Student: What surface does the binder cover on this target, the DUF3703 domain-containing protein from Ilumatobacter?

Target: MAKSSTLPDAIRTRIDELLDGSNHAQTIGDPRTAWQQLEDAHILSQPWVRPHLKVHAHMLSLAWRQRDVREIVGQVSRILLAGPGSATGRYPAGNTGRSRVSAFVAMPIRDDLESLLATAPNALTSETGTDTR

Starting binder: DEELEELIEKYEFVTRFIIPTDEGKVEIEVYKRGDRLLIVLYFDGEKRAVVIEGDLEEFKKYYKAYLKKISPEEREKMKERYELAQEFLNELQ

Structure prediction before any mutation:
Amino acid sequence: MAKSSTLPDAIRTRIDELLDGSNHAQTIGDPRTAWQQLEDAHILSQPWVRPHLKVHAHMLSLAWRQRDVREIVGQVSRILLAGPGSATGRYPAGNTGRSRVSAFVAMPIRDDLESLLATAPNALTSETGTDTR
Amino acid sequence: DEELEELIEKYEFVTRFIIPTDEGKVEIEVYKRGDRLLIVLYFDGEKRAVVIEGDLEEFKKYYKAYLKKISPEEREKMKERYELAQEFLNELQ
Repeated sequence: MAKSSTLPDAIRTRIDELLDGSNHAQTIGDPRTAWQQLEDAHILSQPWVRPHLKVHAHMLSLAWRQRDVREIVGQVSRILLAGPGSATGRYPAGNTGRSRVSAFVAMPIRDDLESLLATAPNALTSETGTDTR
Repeated sequence: DEELEELIEKYEFVTRFIIPTDEGKVEIEVYKRGDRLLIVLYFDGEKRAVVIEGDLEEFKKYYKAYLKKISPEEREKMKERYELAQEFLNELQ
């Protein structure tokens, strides 16, 4: 597959906002929101390897702060396995080690995120169920 | 960060992985101290550190279980990355 040329500015901006929002949520003691922000960022970043890995690094950092060994393992694993079959990411409950299944199953993308991804047609494909809608 | 560098000095280097990307590389350094792991990621000067205190054996157990759940088909699709993941486990032994 040909690589996406450049992360579109609109999507980059949204990812950065979500990462900042996650950091803020952590500061005020709201890890549920922090994870939601990171999960949204993960969905947006999957078509681009470097942003995708950056989001996983943030997830790993949050998992460390929570001392959640299962999540730490999952995030390390996703970082090491990142590539064409990007890790799932979004589901907060049971977030330990389950990414392998999710990384290979196409899942519905929430409408607001899908609309943003649609501004980058290269990031959305509907071929054979292998794309990241 | 000077605080991360001081922390790293307390750990024994285990290994380093380099993940090539279209716009550069991501480096992962792994350190340990007794039952603790320190994992450092490099993104052109940006670092993340994770310390797993007193539970290296638990980490290895969950990590082995995680890798076992990857199907043979999925292993083939990401062969190079899967081999890196196996190498990581071997280095923790």

Tutor: A largely hydrophobic helical face. The 93-residue minibinder lays its strands against target residues including Leu53, Ala57 and Ile79, and its helices against Val73, Leu80, Leu81 and a loop residue, Phe104. Every structure and outcome here is computed, not measured. Each mutant is compared with the baseline, the best binder so far.

Student: Binder loop residue Arg48 has no steady contact, and Glu74, in helix 3, touches target Phe104. Are p.Arg48Lys and p.Glu74Phe tolerated without loss of affinity?

Tutor: No, predicted affinity falls. The mutant has no reliable pose, so contacts cannot explain why.

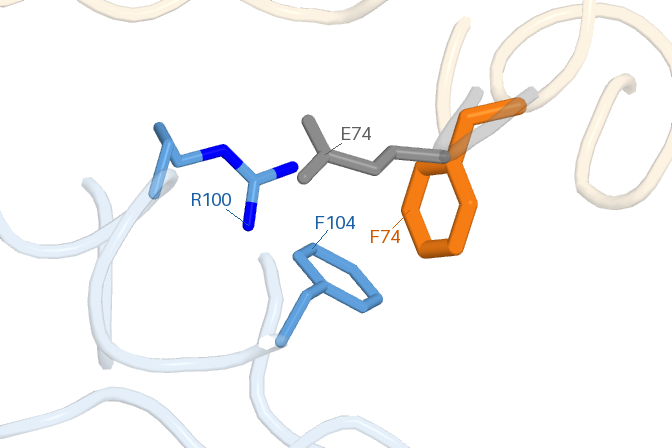
p.Glu74Phe overlaid on the baseline pose near target Arg100 and Phe104, with the old side chain gray, the new orange and the target blue. Dashes in these pictures mark polar contacts in a single prediction; only those that persist from model to model count as bonds in the text.

Student: Binder Asp22, like Arg48, lacks steady contacts, while Glu58 touches target Val69. How would p.Asp22Asn, p.Arg48Phe and p.Glu58Lys change engagement?

Tutor: They greatly strengthen predicted engagement, making this the baseline. Phe48 meets target Ala57 and His58, Asn22 grazes target Met1 and Thr6, and Lys58 keeps its partner. Binder Glu46 gains a salt bridge to target Arg50. The ring plausibly adds buried surface, though the replacements share the credit.

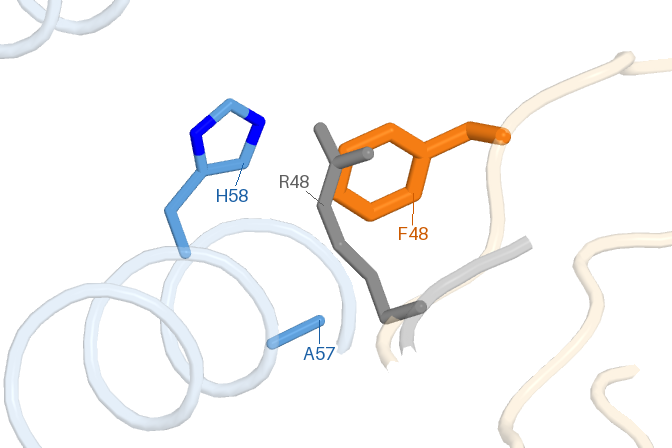
p.Arg48Phe beside target Ala57 and His58.

Student: In helix 3, Met78 touches target Leu81 and Phe104. Arg81 touches target Leu81 and Pro84 and hydrogen-bonds to Leu80's backbone. Any binding benefit from p.Met78Ile with p.Arg81Glu?

Tutor: None, they are a large predicted liability. Ile78 retains only target Phe104, and Glu81 loses the hydrogen bond, probably because a carboxylate cannot donate to a backbone carbonyl.

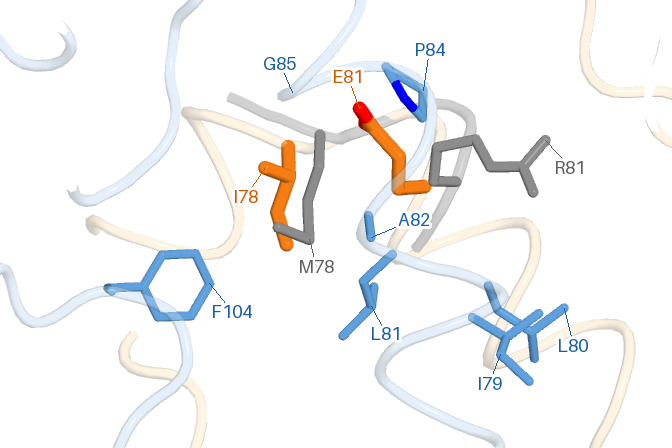
p.Arg81Glu and p.Met78Ile near target Leu80, Leu81 and Phe104.

Student: Binder Leu41 contacts target Ile79, Tyr66 covers target Gly74 and Ser77, and Phe88 meets target Val76 and Leu80. Are p.Leu41Ser, p.Tyr66Ile and p.Phe88Tyr tolerated?

Tutor: No, predicted affinity drops sharply, and no dependable pose emerges. Adding hydroxyls to oily contacts while removing a broad ring may spoil the packing.

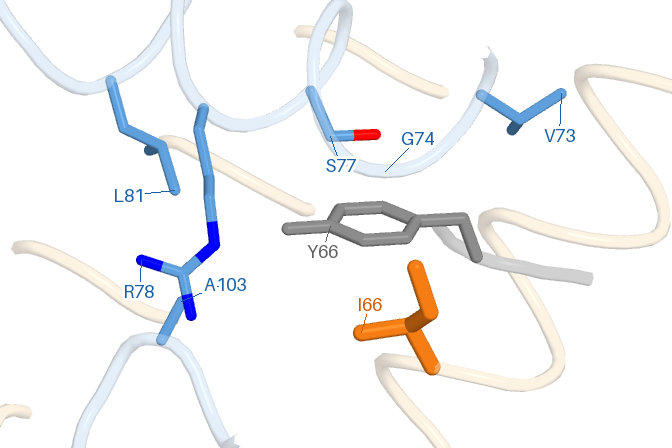
p.Tyr66Ile near target Gly74 and Ser77.

Student: Phe43, in strand 3, lies against target Arg50, Leu53, Lys54 and Ala57. How would p.Phe43Tyr affect engagement, alongside p.Glu74Tyr opposite target Phe104?

Tutor: Modelled engagement is much weaker, with the placement uncertain. Position 43 may lack room for a hydroxyl, although both mutants with an aromatic at 74 also fare poorly.

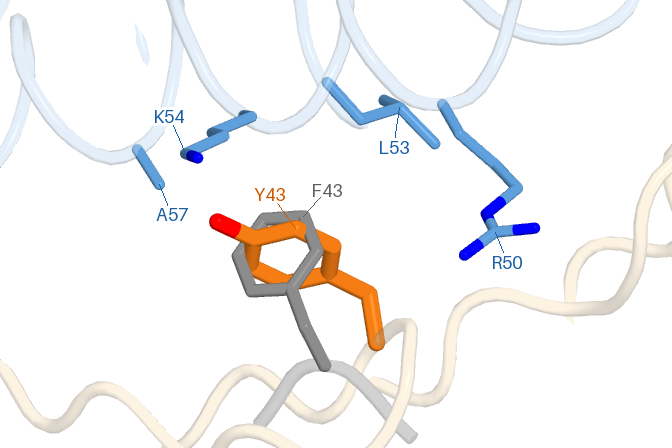
p.Phe43Tyr among target Arg50, Leu53, Lys54 and Ala57.

Student: Any benefit from p.Leu41Asp, opposite target Ile79, with p.Ile52Met, where strand 4 touches target Leu60 and Trp64?

Tutor: None, the predicted harm is large and the pose unresolved. Burying aspartate's charge against isoleucine is a likely cost.

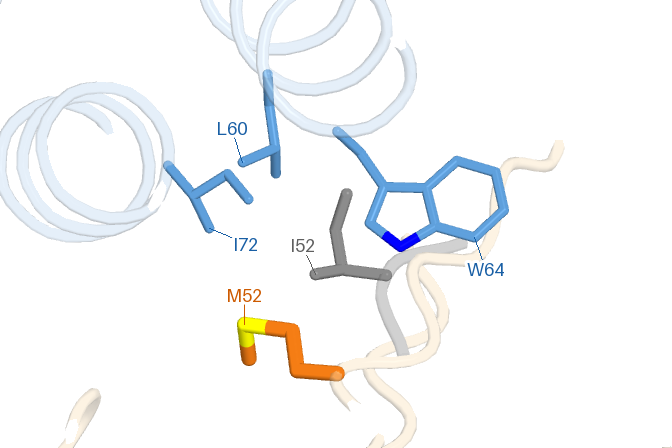
p.Ile52Met overlaid on the baseline pose near target Leu60 and Trp64.

Student: Binder Thr21 touches target Val49 and Arg50, Ile39 brushes target Val76, and Lys58 meets target Val69. Does affinity survive p.Thr21Gln, p.Ile39Val and p.Lys58Val?

Tutor: No, it is predicted to fall steeply. Without a trustworthy pose, the cause stays open.

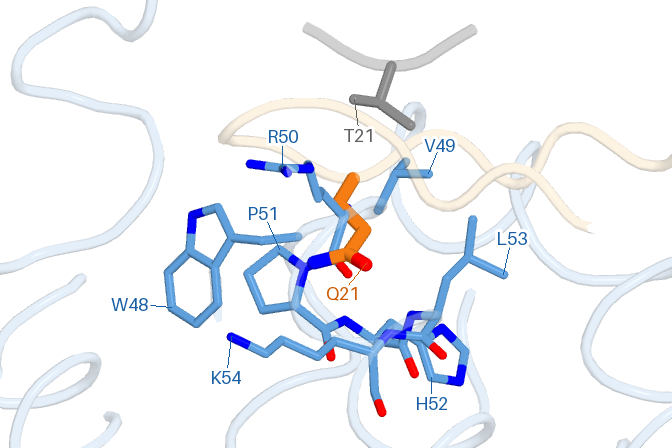
p.Thr21Gln overlaid on the baseline pose near target Val49 and Arg50.

Student: Binder Ile52 still touches target Leu60 and Trp64, Glu74 meets target Phe104, and Arg81 bonds to target Leu80. What do p.Ile52Val, p.Glu74Gln and p.Arg81Gln do to engagement?

Tutor: They weaken it greatly in the prediction. The binder shifts, with Val52 meeting target Ile72 and Gln81 bonding to target Arg90's backbone instead. Binder Ile19 leaves target Leu53. Losing the arginine may loosen an anchor.

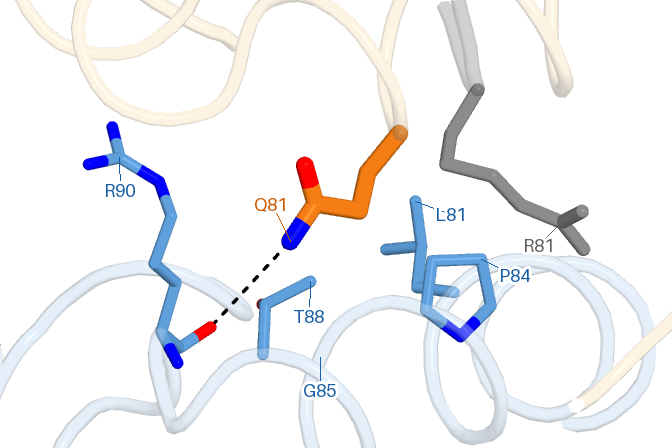
p.Arg81Gln near target Leu81, Pro84 and Arg90.

Student: Asn22 only grazes target Met1 and Thr6. Any benefit from p.Asn22Asp with p.Ile52Val, at that Leu60 and Trp64 contact?

Tutor: None, they are a major predicted liability. Asp22 brushes target Ser5, and Val52 only skims target Trp64 and Ile72. Binder Asp44 takes over Glu46's bridge to target Arg50 but loses its backbone hydrogen bond there. That rearrangement may be costly.

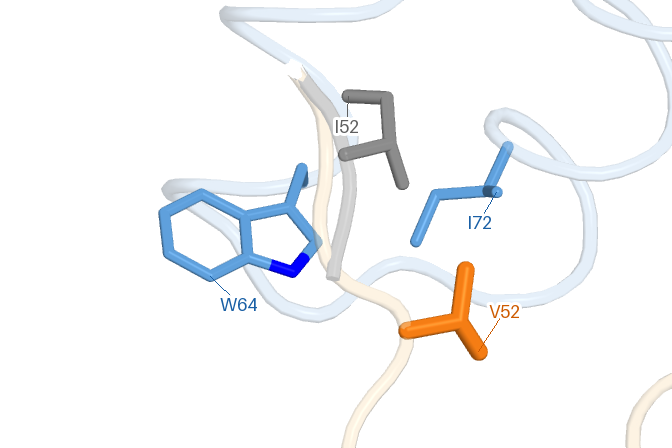
p.Ile52Val near target Trp64 and Ile72.

Student: Are p.Glu74Gln and p.Arg81Gln tolerated by themselves, at the contacts with target Phe104 and Leu80?

Tutor: No, computed affinity is far lower. Gln74 keeps its partner, but Gln81 loses the backbone bond, and binder Ile19 again leaves target Leu53. Glutamine may be too short to replace arginine here. This pair does harm without Val52.

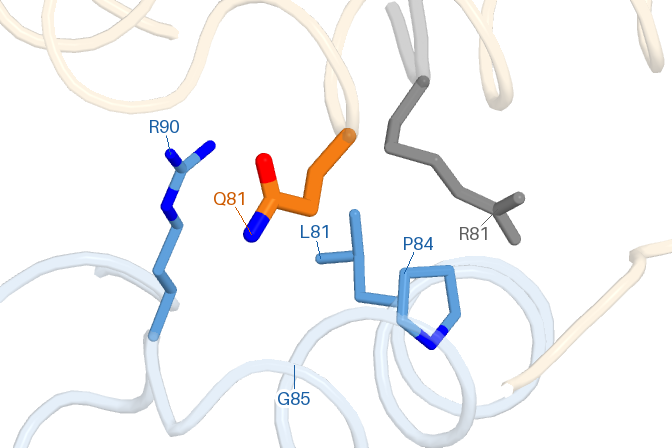
p.Arg81Gln beside target Leu81, Pro84 and Gly85.

Student: Binder Glu46 forms salt bridges with target Arg50 and Lys54, which Phe43 also touches. How would p.Phe43Trp and p.Glu46Tyr change engagement?

Tutor: Predicted engagement weakens markedly, leaving no convincing pose. Tyrosine cannot supply the negative charge, and tryptophan may crowd the target helix.

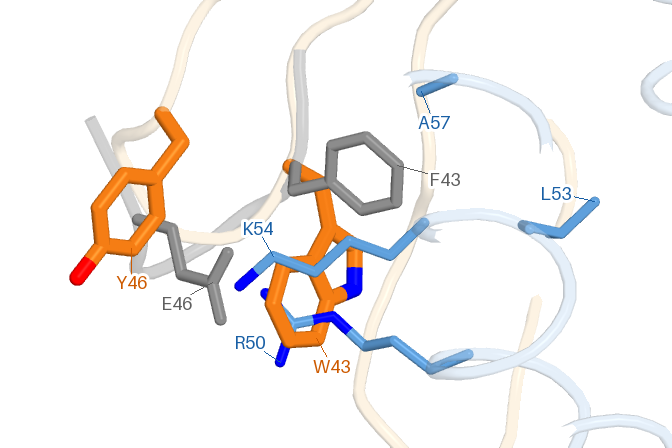
p.Phe43Trp and p.Glu46Tyr overlaid on the baseline pose near target Arg50 and Lys54.

Student: Any benefit from p.Thr21Asp, beside target Val49 and Arg50, with p.Asn22Asp near the target's N-terminus and p.Ile52Val against its Leu60 and Trp64?

Tutor: None, the predicted penalty is large. Asp21 forms a salt bridge with target Arg50 and Asp22 with target Lys3, while Val52 keeps both partners and adds target Ile72. However, binder Asp44 and Glu46 lose their bonds to Arg50, so the new bridges may not repay what they displace.

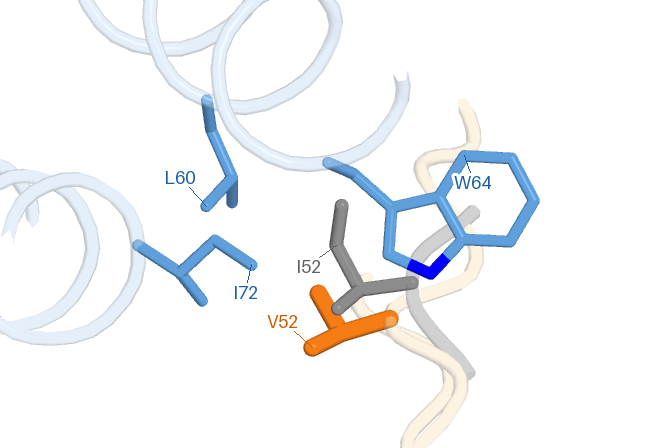
p.Ile52Val among target Leu60, Trp64 and Ile72.

Student: Binder Met78 touches target Leu81 and Phe104, while Leu84, in the same helix, has no steady contact. Are p.Met78Ile and p.Leu84Met tolerated?

Tutor: Yes, and predicted affinity even improves, so this becomes the baseline. Ile78 keeps both partners, Met84 reaches target Leu80, and binder Arg81 adds a hydrogen bond to target Ala82's backbone. Methionine's reach probably extends the hydrophobic patch. This also casts suspicion on Glu81 in the earlier Ile78 mutant.

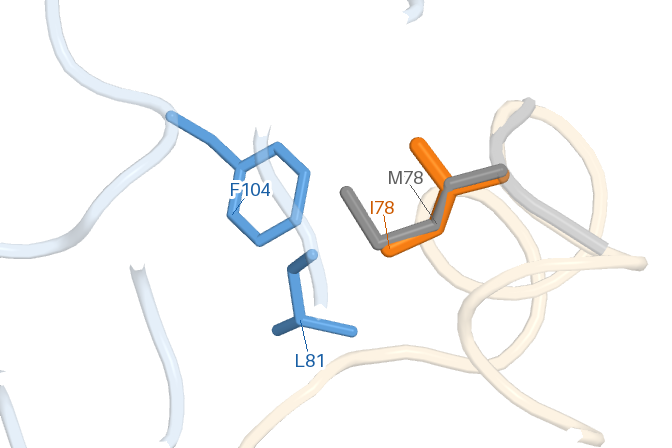
p.Met78Ile against target Leu81 and Phe104.

Student: In this baseline, Ile52 touches target Ile72, and Tyr42 in strand 3 has no steady contact. How would p.Tyr42Arg and p.Ile52Val change engagement?

Tutor: They strengthen modelled engagement and are carried forward. Val52 sits against target Leu60 and Trp64. Binder Ile28 gains target Leu80 and Leu41 gains target Ala57, although Phe48 leaves Ala57 and His58. Arg42 makes no steady contact. The sheet may seat better, but valine also appears in poorer mutants, so any advantage seems to depend on context.

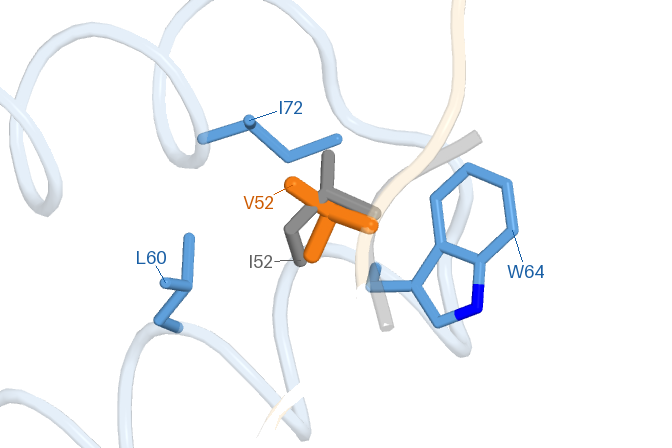
p.Ile52Val near target Leu60, Trp64 and Ile72.

Student: Binder Asn22 now hydrogen-bonds to the backbone of target Ser5, and Arg81 to that of target Leu80 and Ala82. Any benefit from p.Asn22Glu with p.Arg81Glu?

Tutor: None, they are a severe predicted liability. Glu22 merely brushes target Trp48, Val49 and Arg50, and Glu81 retains only target Pro84. Those backbone bonds vanish, presumably because glutamate's side chain cannot donate them.

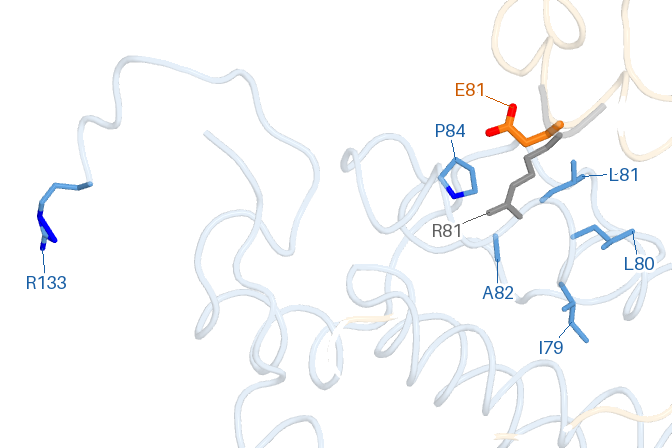
p.Arg81Glu near target Leu80, Ala82 and Pro84.

Student: In helix 2, Tyr62 covers target Val69, Arg70 and Val73, and Tyr66 covers target Gly74 and Ser77. Are p.Tyr62Lys and p.Tyr66Arg tolerated, with p.Ile78His opposite target Leu81 and Phe104?

Tutor: No, expected affinity plunges, and no credible pose remains. Flexible cations probably substitute badly for flat rings, particularly near target Arg70.

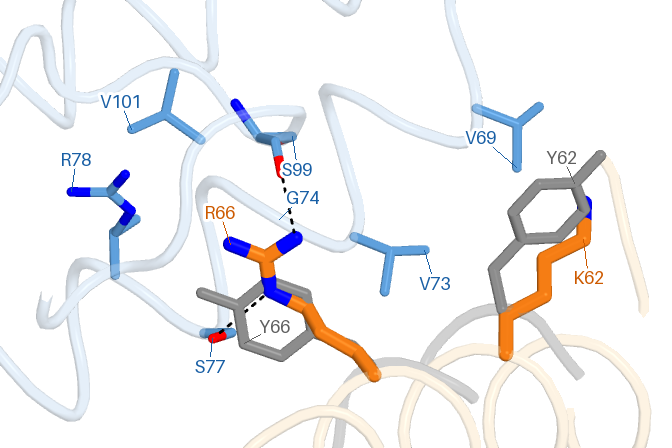
p.Tyr66Arg and p.Tyr62Lys near target Val69, Val73, Gly74 and Ser77.

Student: Binder Leu41 touches target Ala57 and Ile79, Phe43 spans target Arg50, Leu53, Lys54 and Ala57, and Phe48 meets target Lys54. How would p.Leu41Ala, p.Phe43Asn and p.Phe48Trp alter engagement?

Tutor: It becomes far weaker in the prediction, with no settled pose. Shrinking both strand residues likely hollows out the hydrophobic contact.

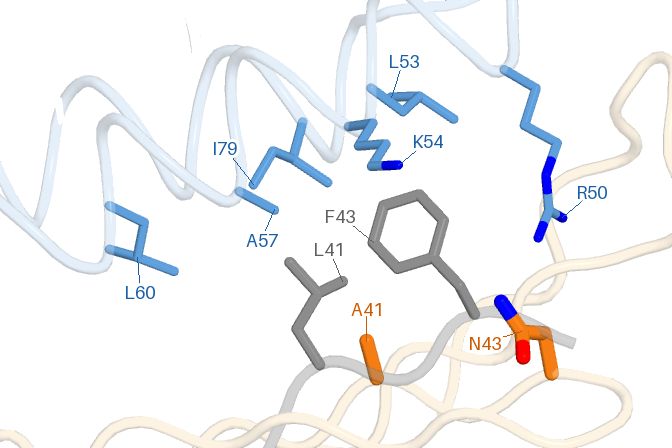
p.Phe43Asn and p.Leu41Ala overlaid on the baseline pose near target Leu53, Ala57 and Ile79.

Student: Any benefit from p.Phe48Lys, opposite target Lys54, with p.Ile78Ala, opposite target Leu81 and Phe104?

Tutor: None, the predicted loss is large. Neither new residue holds a steady contact. Lysine may be repelled by target Lys54, and alanine is probably too short.

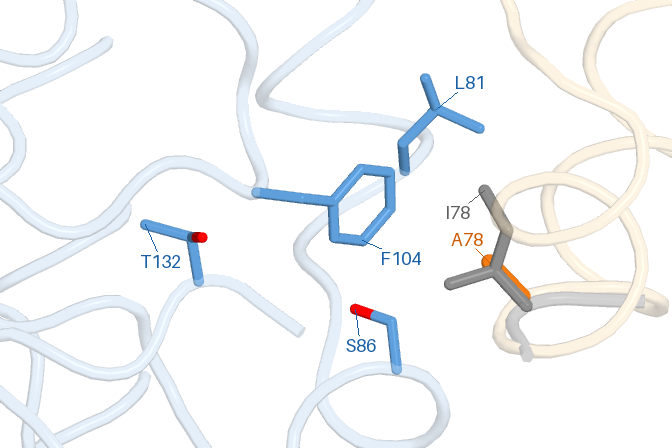
p.Ile78Ala near target Leu81 and Phe104.

Student: Which binder is best overall?

Tutor: The one carrying p.Asp22Asn, p.Tyr42Arg, p.Arg48Phe, p.Ile52Val, p.Glu58Lys, p.Met78Ile and p.Leu84Met. It is predicted to bind far better than the start, with a confidently modelled interface.

Final binder: DEELEELIEKYEFVTRFIIPTNEGKVEIEVYKRGDRLLIVLRFDGEKFAVVVEGDLEKFKKYYKAYLKKISPEEREKIKERYEMAQEFLNELQ

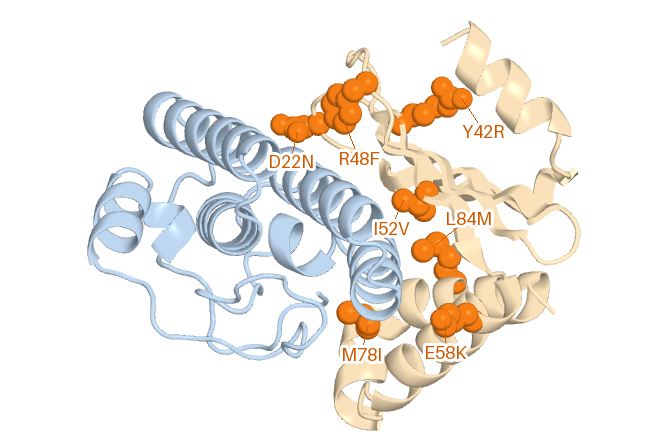
The final complex, with the target pale blue, the binder pale orange and side chains that differ from the start as orange spheres.

Student: What does this target want from a binder?

Tutor: The predictions favor broad hydrophobic coverage with polar anchors, though combined replacements make individual credit uncertain. On the binder's sheet, they favor Leu41 and Phe43 against target Leu53, Ala57 and Ile79, with Phe48 nearby and a branched aliphatic residue at 52 facing target Leu60 and Trp64. On its helices, they favor the rings of Tyr62 and Tyr66 over target Val73 and Gly74, hydrophobic bulk at 78 against target Leu81 and Phe104, and Met84 reaching target Leu80.

The favored anchors are binder Arg81 and Asn22, bonding to the target's backbone, and Glu46, pairing with target Arg50. The predictions argue against acids at binder positions 21, 22 and 81, glutamine at 81, aromatics at 74, small or polar residues at 41, resizing Phe43, and trading the contacting rings for positive charges.